Mutating an antibody Fv against a bacterial DUF4258 domain-containing protein

Target, a bacterial DUF4258 domain-containing protein (possibly a single domain of it): MKFSKHAKDKLNLYGTTEEVLQEALRKPLYICRDYEKFSTVYIVELEGKIFSVVVKDNTIITIYRTDLNRLNSRIKSGRWNCWSCN

Starting Fv, numbered sequentially along each chain: VH: QVQLVESGGGVVQPGGSLRLSCAASGFTFSSYFMHWVRQVPGKGLEWVAIITPRGGVKYYADSVQGRFTISRDNSKKTLFLRMNSLRAEDTAVYYCAKSGIIFDRFDYWGQGTLVTVSS VL: DIQMTQSPSTLSASVGDRVTITCRASQGIRNSLAWYQQKPGKAPKLLIYKASTLHSGVPSRFSGSGSGTEFTLTITSLQPEDFATYYCQQDYNLYTFGQGTKVEIK

A model of the two together, with the target as the first chain:
Amino acid sequence: MKFSKHAKDKLNLYGTTEEVLQEALRKPLYICRDYEKFSTVYIVELEGKIFSVVVKDNTIITIYRTDLNRLNSRIKSGRWNCWSCN
Amino acid sequence: QVQLVESGGGVVQPGGSLRLSCAASGFTFSSYFMHWVRQVPGKGLEWVAIITPRGGVKYYADSVQGRFTISRDNSKKTLFLRMNSLRAEDTAVYYCAKSGIIFDRFDYWGQGTLVTVSS
Amino acid sequence: DIQMTQSPSTLSASVGDRVTITCRASQGIRNSLAWYQQKPGKAPKLLIYKASTLHSGVPSRFSGSGSGTEFTLTITSLQPEDFATYYCQQDYNLYTFGQGTKVEIK
């Protein structure tokens, strides 16, 4: 999976690397479909935090920190359709 | 048949410590958020803590923040609650609870273990 | 912190009665509400989540309704096994329970 320039800037902002993030993406908490933006969002645990990793056309386009309450709201509102990876 | 079995409760003096355990079976333990919920006489039910499936992220009720630590060992299918600086108001039955597929509800509960904090 | 207030605190009813329990949130919580039943000496048991979704194995005489700040649990024909304490629980901002409603034999 490729990283956009913006995603690379976000990795630097969060003090992490492409390698660390790619490993987290192998075992996400949830995989979600955003039907408004036609993108896939991987929800991952990384270094004691929860992140949303936005993917479109096999490219990681952005990464942002989230929390349990925001994640719960997204799942329950129906904006995202989410499933757990087992 | 989901089973959750708590242990480690007992009587302890104020300022003391205890570690509770919860043995899980009948589901893929490592795939679910897990919780501790307690029932204090006269106050009813109080949520205590949540931990993510891989144990990397934890949230606590304000009443226990900084004193209690939730943890899990997925290889042993065991949930833990380490309780430090115990107070009289921590006296309760402590339940281990499993989340549903999402973490909005407590779909299975153990039988509980009693913690009594008294001088 | 989201406070959950149940009413009534205690309710006397007979077998066959229609029972209604109300739960009010101190702020809007959309549909982020669950209901639990607890009998003495037992752990709570999930009845309803997402305000109105019946948990697997729960009898159809139980129903939940409401959104925002006002929520209702209804038992349409009370059975002997339904005498218990009922709790609501929000999940909009972490988790908070109501104080409980005890349903007793009249």

All structures and effects described here come from computation, and none from experiment.

1. With VH G55L in place, the binder is predicted to fall far short of the baseline, the starting Fv. VH Gly55 in CDR-H2 only grazes target Glu45, and the leucine variant has no reliable pose. Its neighbours VH Arg54 and Gly56 both hydrogen-bond to Glu45 through their backbones, so the loop may need glycine's flexibility or small size here. Gly55 stays.

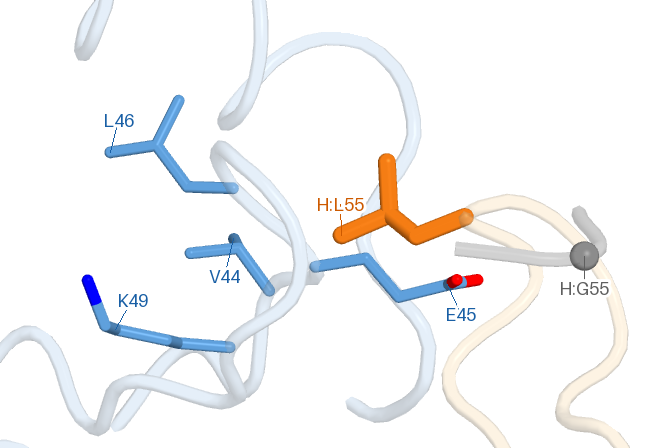
VH G55L near target Val44, Glu45, Leu46 and Lys49, with the variant laid onto the earlier pose (old side chain gray, new orange, target residues blue). These views use one predicted model apiece and draw its polar contacts as dashes; the text counts only contacts that most of the models share.

2. If the binder undergoes VH R54D, its complex is predicted to form far less readily. VH Arg54 packs against target Lys27 and hydrogen-bonds to its backbone, besides the bond to Glu45. The variant cannot be placed with confidence. Aspartate is short, cannot donate a side-chain hydrogen bond and brings negative charge near Glu45, any of which could matter. The baseline stands.

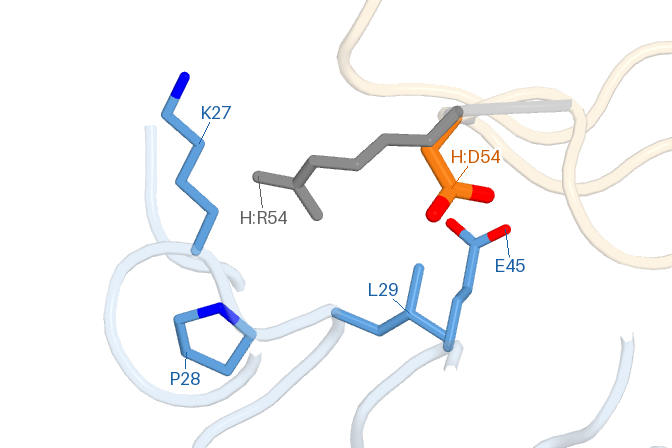
VH R54D laid onto the earlier pose, with target Lys27, Pro28, Leu29 and Glu45.

3. For the VH R54H variant, the predicted verdict is detrimental. Again no dependable pose emerges. Histidine avoids the negative charge, which may explain the smaller penalty, but it too lacks arginine's length. Both replacements fit the idea that reaching the backbone of target Lys27 takes a long donor. Arg54 is kept.

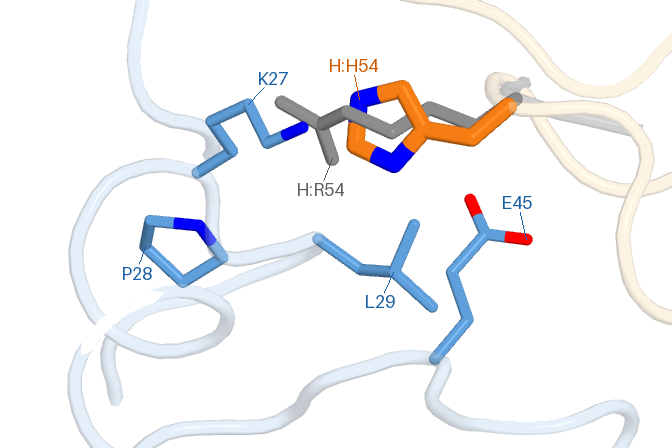
VH R54H with target Lys27, Pro28, Leu29 and Glu45.

4. With VH S31R, VL R30D and VL S32G in place, the binder is expected to underperform the baseline by a wide margin. In the baseline, VH Ser31 in CDR-H1 brushes target Asn86, while in CDR-L1, Arg30 and Ser32 hydrogen-bond to target Ser73 and Lys76, respectively. The variant's pose is uncertain. Disturbing both CDR-L1 bonds is a plausible cause, but blame cannot be divided among the mutations, and none is retained.

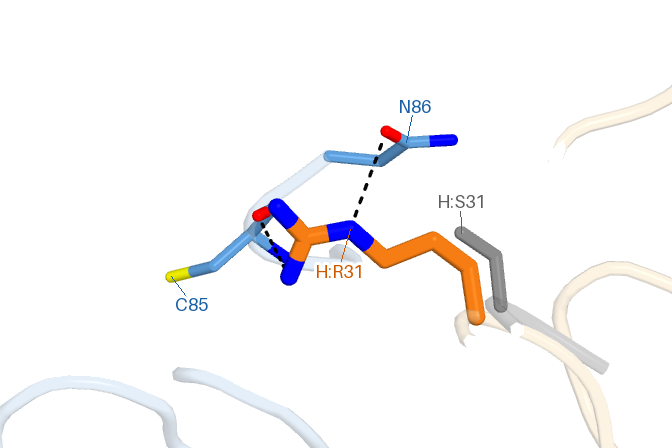
VH S31R with target Cys85 and Asn86.

5. If the binder takes VL S32G and VL Y92W, the modelled complex forms less readily. Glycine removes the hydroxyl available to target Lys76, and tryptophan adds bulk at a CDR-L3 position in only marginal contact with target Asn69. With no trustworthy pose and neither mutation tested alone, the cause stays open. The baseline is unchanged.

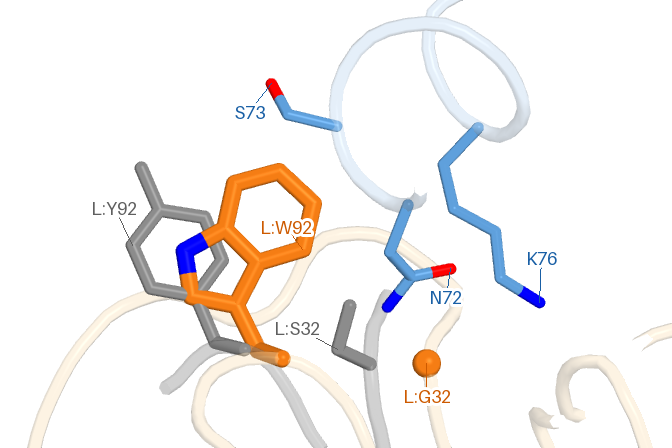
VL Y92W and VL S32G with target Asn72, Ser73 and Lys76.

6. For the VL S32Y variant, the predicted verdict is beneficial. The serine's hydrogen bond to target Lys76 gives way to tyrosine packing against that residue. An aromatic ring suits lysine's long hydrocarbon stem and positive tip, which may account for the gain. CDR-H2 also shifts: VH Arg54 now packs on target Glu45 instead of Lys27 and bonds to the Glu45 backbone, while VH Val57 leaves target Gly48 and takes over from VH Ile50 against target Leu68. This variant becomes the baseline.

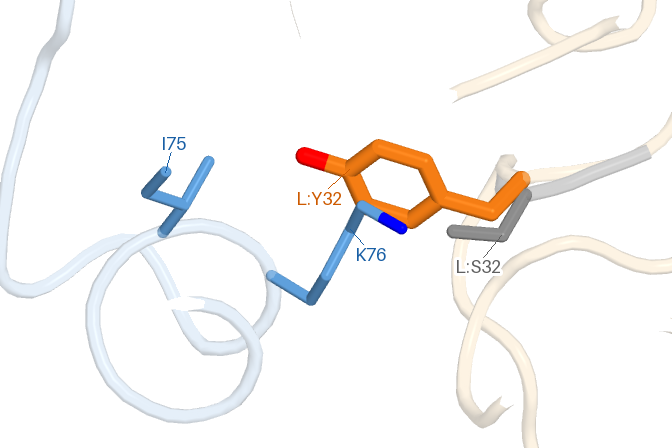
VL S32Y with target Ile75 and Lys76, the old binder laid onto the new pose.

7. With VH F33L, VL R30Q and VL Y32D in place, the binder is predicted to do far worse than the baseline. VH Phe33 rests on target Tyr30 and Leu68, VL Arg30 now hydrogen-bonds to the backbone of target Lys76 and Ser77, and VL Tyr32 lies against Lys76. The variant has no reliable pose. It gives up aromatic rings on both chains along with a long donor, so several losses may add up. All are discarded.

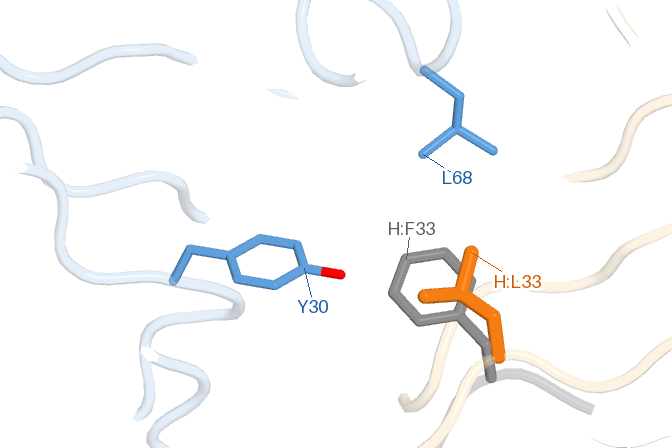
VH F33L with target Tyr30 and Leu68.

8. If the binder undergoes VH S31D and VL Y32D, its complex is expected to form less readily. VH Asp31 packs against target Asn86, which serine only skimmed. VL Asp32 replaces ring packing with a salt bridge to target Lys76, and VH Asp104 pairs with that lysine too. Elsewhere, the Leu68 contact returns from VH Val57 to Ile50, and VH Arg54 loses its bond to the Glu45 backbone. Exposed salt bridges compete with water and may not repay the lost ring, though S31D could share the blame. Neither mutation is kept.

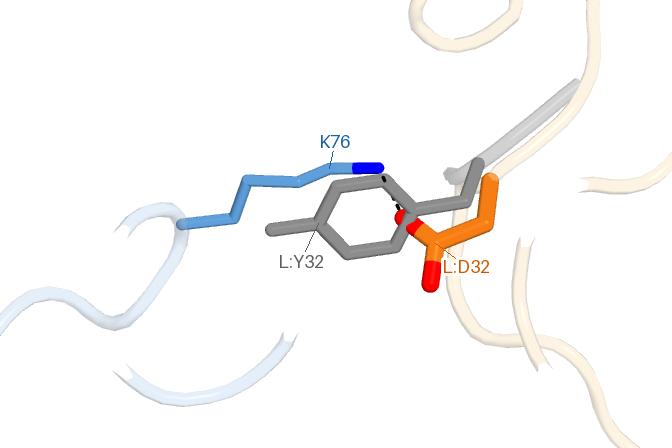
VL Y32D with target Lys76, the old binder laid onto the new pose.

9. For VL Y32V alone, the predicted verdict is strongly detrimental. No confident placement is found. Valine is hydrophobic but short and branched, and probably can neither cover target Lys76 as tyrosine does nor hydrogen-bond to it as serine did. Tyr32 stays in VL.

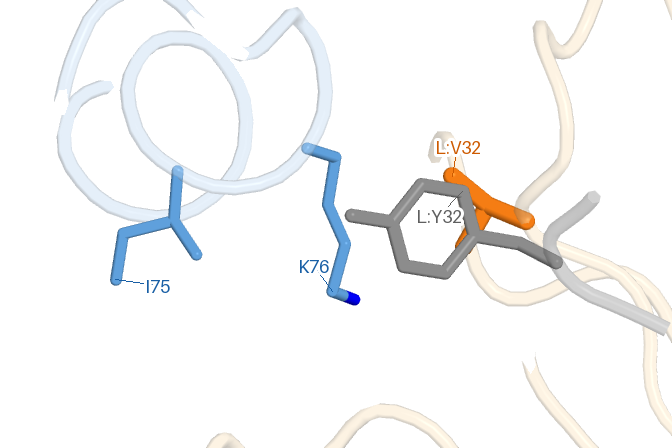
VL Y32V with target Ile75 and Lys76.

10. With VH Y32R and VL R30K in place, the binder is predicted to underperform the baseline. VH position 32 makes no lasting target contact as either residue. VL Lys30 keeps the hydrogen bond to the backbone of target Ser77 but loses the one to Lys76. Arginine's broad guanidinium group may span neighbouring carbonyls better than lysine's amine, although an indirect effect of the VH mutation remains possible. The baseline holds.

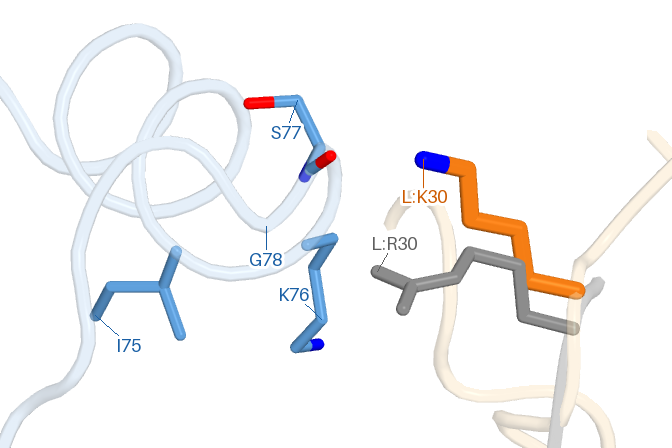
VL R30K with target Ile75, Lys76, Ser77 and Gly78.

11. If the binder takes VH F33I, VL R30K and VL Y32F, the computed complex forms far less readily. The pose is unresolved. Isoleucine removes the ring against target Tyr30 and Leu68, lysine again replaces the donor to the Lys76 and Ser77 backbone, and phenylalanine keeps a ring for Lys76 without the hydroxyl. This combination cannot show whether that hydroxyl matters, and it is dropped.

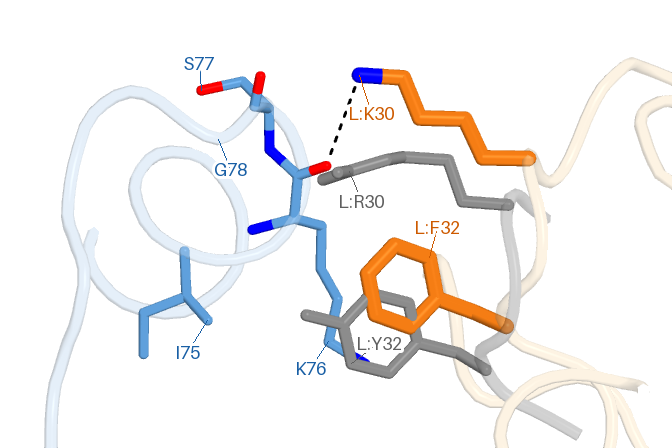
VL R30K and VL Y32F with target Ile75, Lys76, Ser77 and Gly78.

12. For the VL Y32Q variant, the predicted verdict is strongly detrimental. Glutamine could in principle hydrogen-bond to target Lys76, yet no dependable pose results. Together with valine, it suggests that neither polarity nor hydrophobicity alone replaces tyrosine's flat face. The baseline keeps its tyrosine.

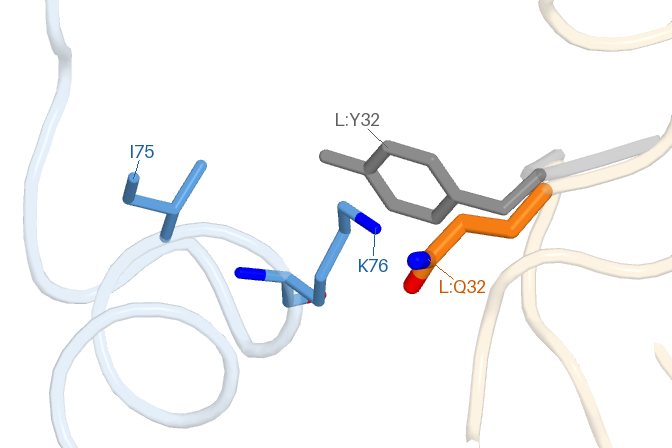
VL Y32Q laid onto the earlier pose, with target Ile75 and Lys76.

13. With VH Y59S, VH I101K and VL L94Y in place, the binder is predicted to outbind the baseline. VH Tyr59 packed against target Leu68 and Asn69, whereas serine merely grazes Leu68. VL Leu94 had no steady contact left, and its replacement both packs on Asn69 and hydrogen-bonds to it, so one tyrosine may be relieving another. In CDR-H3, Lys101 lies against target Tyr30 and Ser84, and the backbone bond to Tyr30 passes from position 101 to VH Ile102, which also trades target Ile75 for Leu68. VH Phe103 gains a backbone bond to Lys76, while VH Phe33 slips away from Tyr30 and Leu68. The credit belongs to the set, which enters the baseline whole.

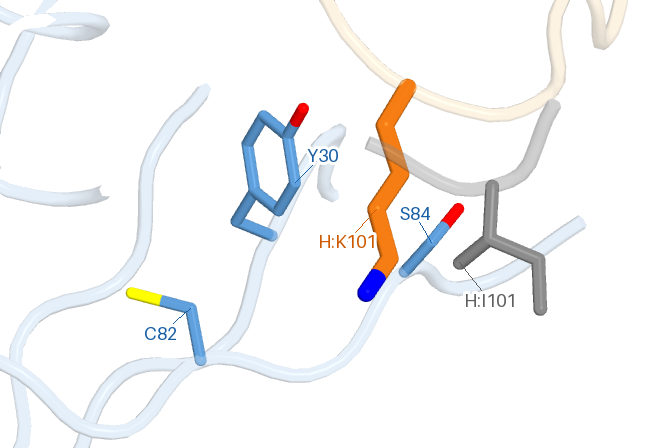
VH I101K with target Tyr30, Cys82 and Ser84.

14. If the binder undergoes VH F33Y and VH I102L, its complex is predicted to form more readily. VH position 33 touches the target only lightly before and after. VH Leu102 keeps isoleucine's backbone bond to target Tyr30 and its packing on Tyr30 and Leu68, and extends to Leu71 and Asn72. Leucine branches farther from the backbone, which may fit it better between this strand and helix, though the mutations are not tested separately. VH Thr52 also gains target Leu68, and VH Pro53 moves from target Leu29 to Asn86. Both mutations join the baseline.

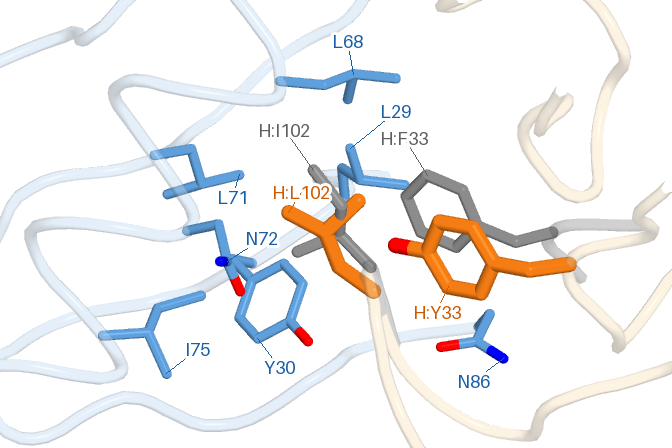
VH I102L and VH F33Y with target Leu29, Tyr30, Leu68, Leu71, Asn72, Ile75 and Asn86.

15. For the variant with VH S31G and VH L102E, the predicted verdict is strongly detrimental. VH Gly31 loses the backbone hydrogen bond that serine made to target Asn86, and VH Gly100 and Pro53 also let go of that residue. VH Glu102 only skims target Tyr30 and Lys76, giving up leucine's packing and backbone bond. A carboxylate likely suits this largely hydrophobic patch poorly, but the loosening around Asn86 may contribute. Neither mutation is carried forward.

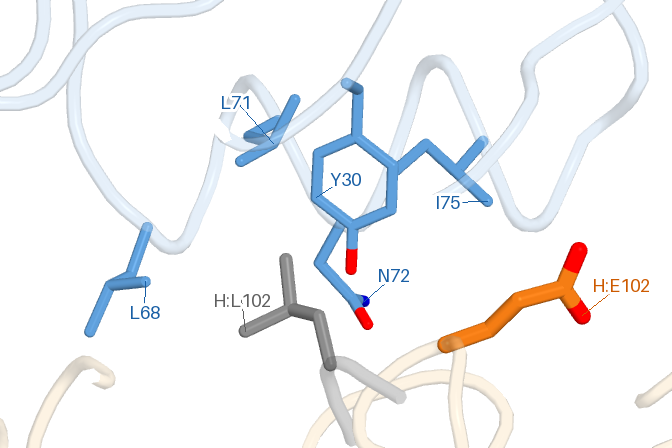
VH L102E with target Tyr30, Leu68, Leu71, Asn72 and Ile75.

The best design is variant 14, carrying VH F33Y, Y59S, I101K and I102L with VL S32Y and L94Y. Its interface is modelled with confidence, and it is predicted to bind far better than the starting Fv.

Final sequence: VH: QVQLVESGGGVVQPGGSLRLSCAASGFTFSSYYMHWVRQVPGKGLEWVAIITPRGGVKSYADSVQGRFTISRDNSKKTLFLRMNSLRAEDTAVYYCAKSGKLFDRFDYWGQGTLVTVSS VL: DIQMTQSPSTLSASVGDRVTITCRASQGIRNYLAWYQQKPGKAPKLLIYKASTLHSGVPSRFSGSGSGTEFTLTITSLQPEDFATYYCQQDYNYYTFGQGTKVEIK

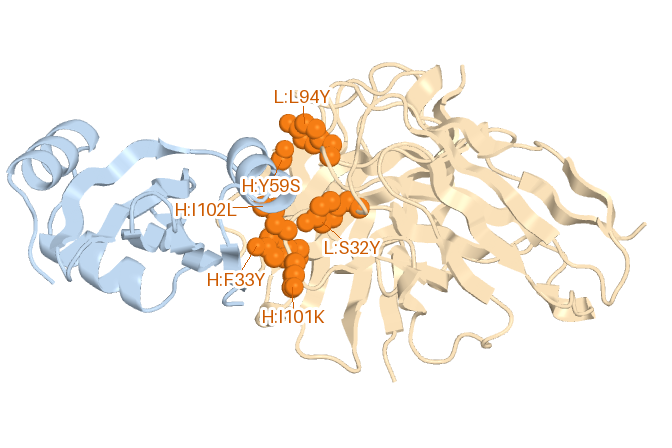
The final complex, with the target pale blue, the binder pale orange and side chains that differ from the start as orange spheres.

The predictions favor hydrophobic side chains, VH Leu102 and Phe103, on the target patch formed by Tyr30, Leu68, Leu71 and Asn72. At target Lys76 they favor tyrosine at VL 32, the clearest single-mutation gain, alongside the salt bridge from VL Asp91 and an arginine at VL 30 reaching the Lys76 and Ser77 backbone. Tyrosine at VL 94 covers target Asn69, although its benefit is seen only in combination. In CDR-H2, they favor keeping Arg54 for the target Lys27 backbone and Gly55 within the loop, where Thr52 and Gly56 hold target Glu45.

They disfavor leucine at VH 55, aspartate or histidine at VH 54, and valine or glutamine at VL 32. On the weaker evidence of combined mutations, they also argue against acidic residues at VL 32 and VH 102, and against replacing VL Arg30.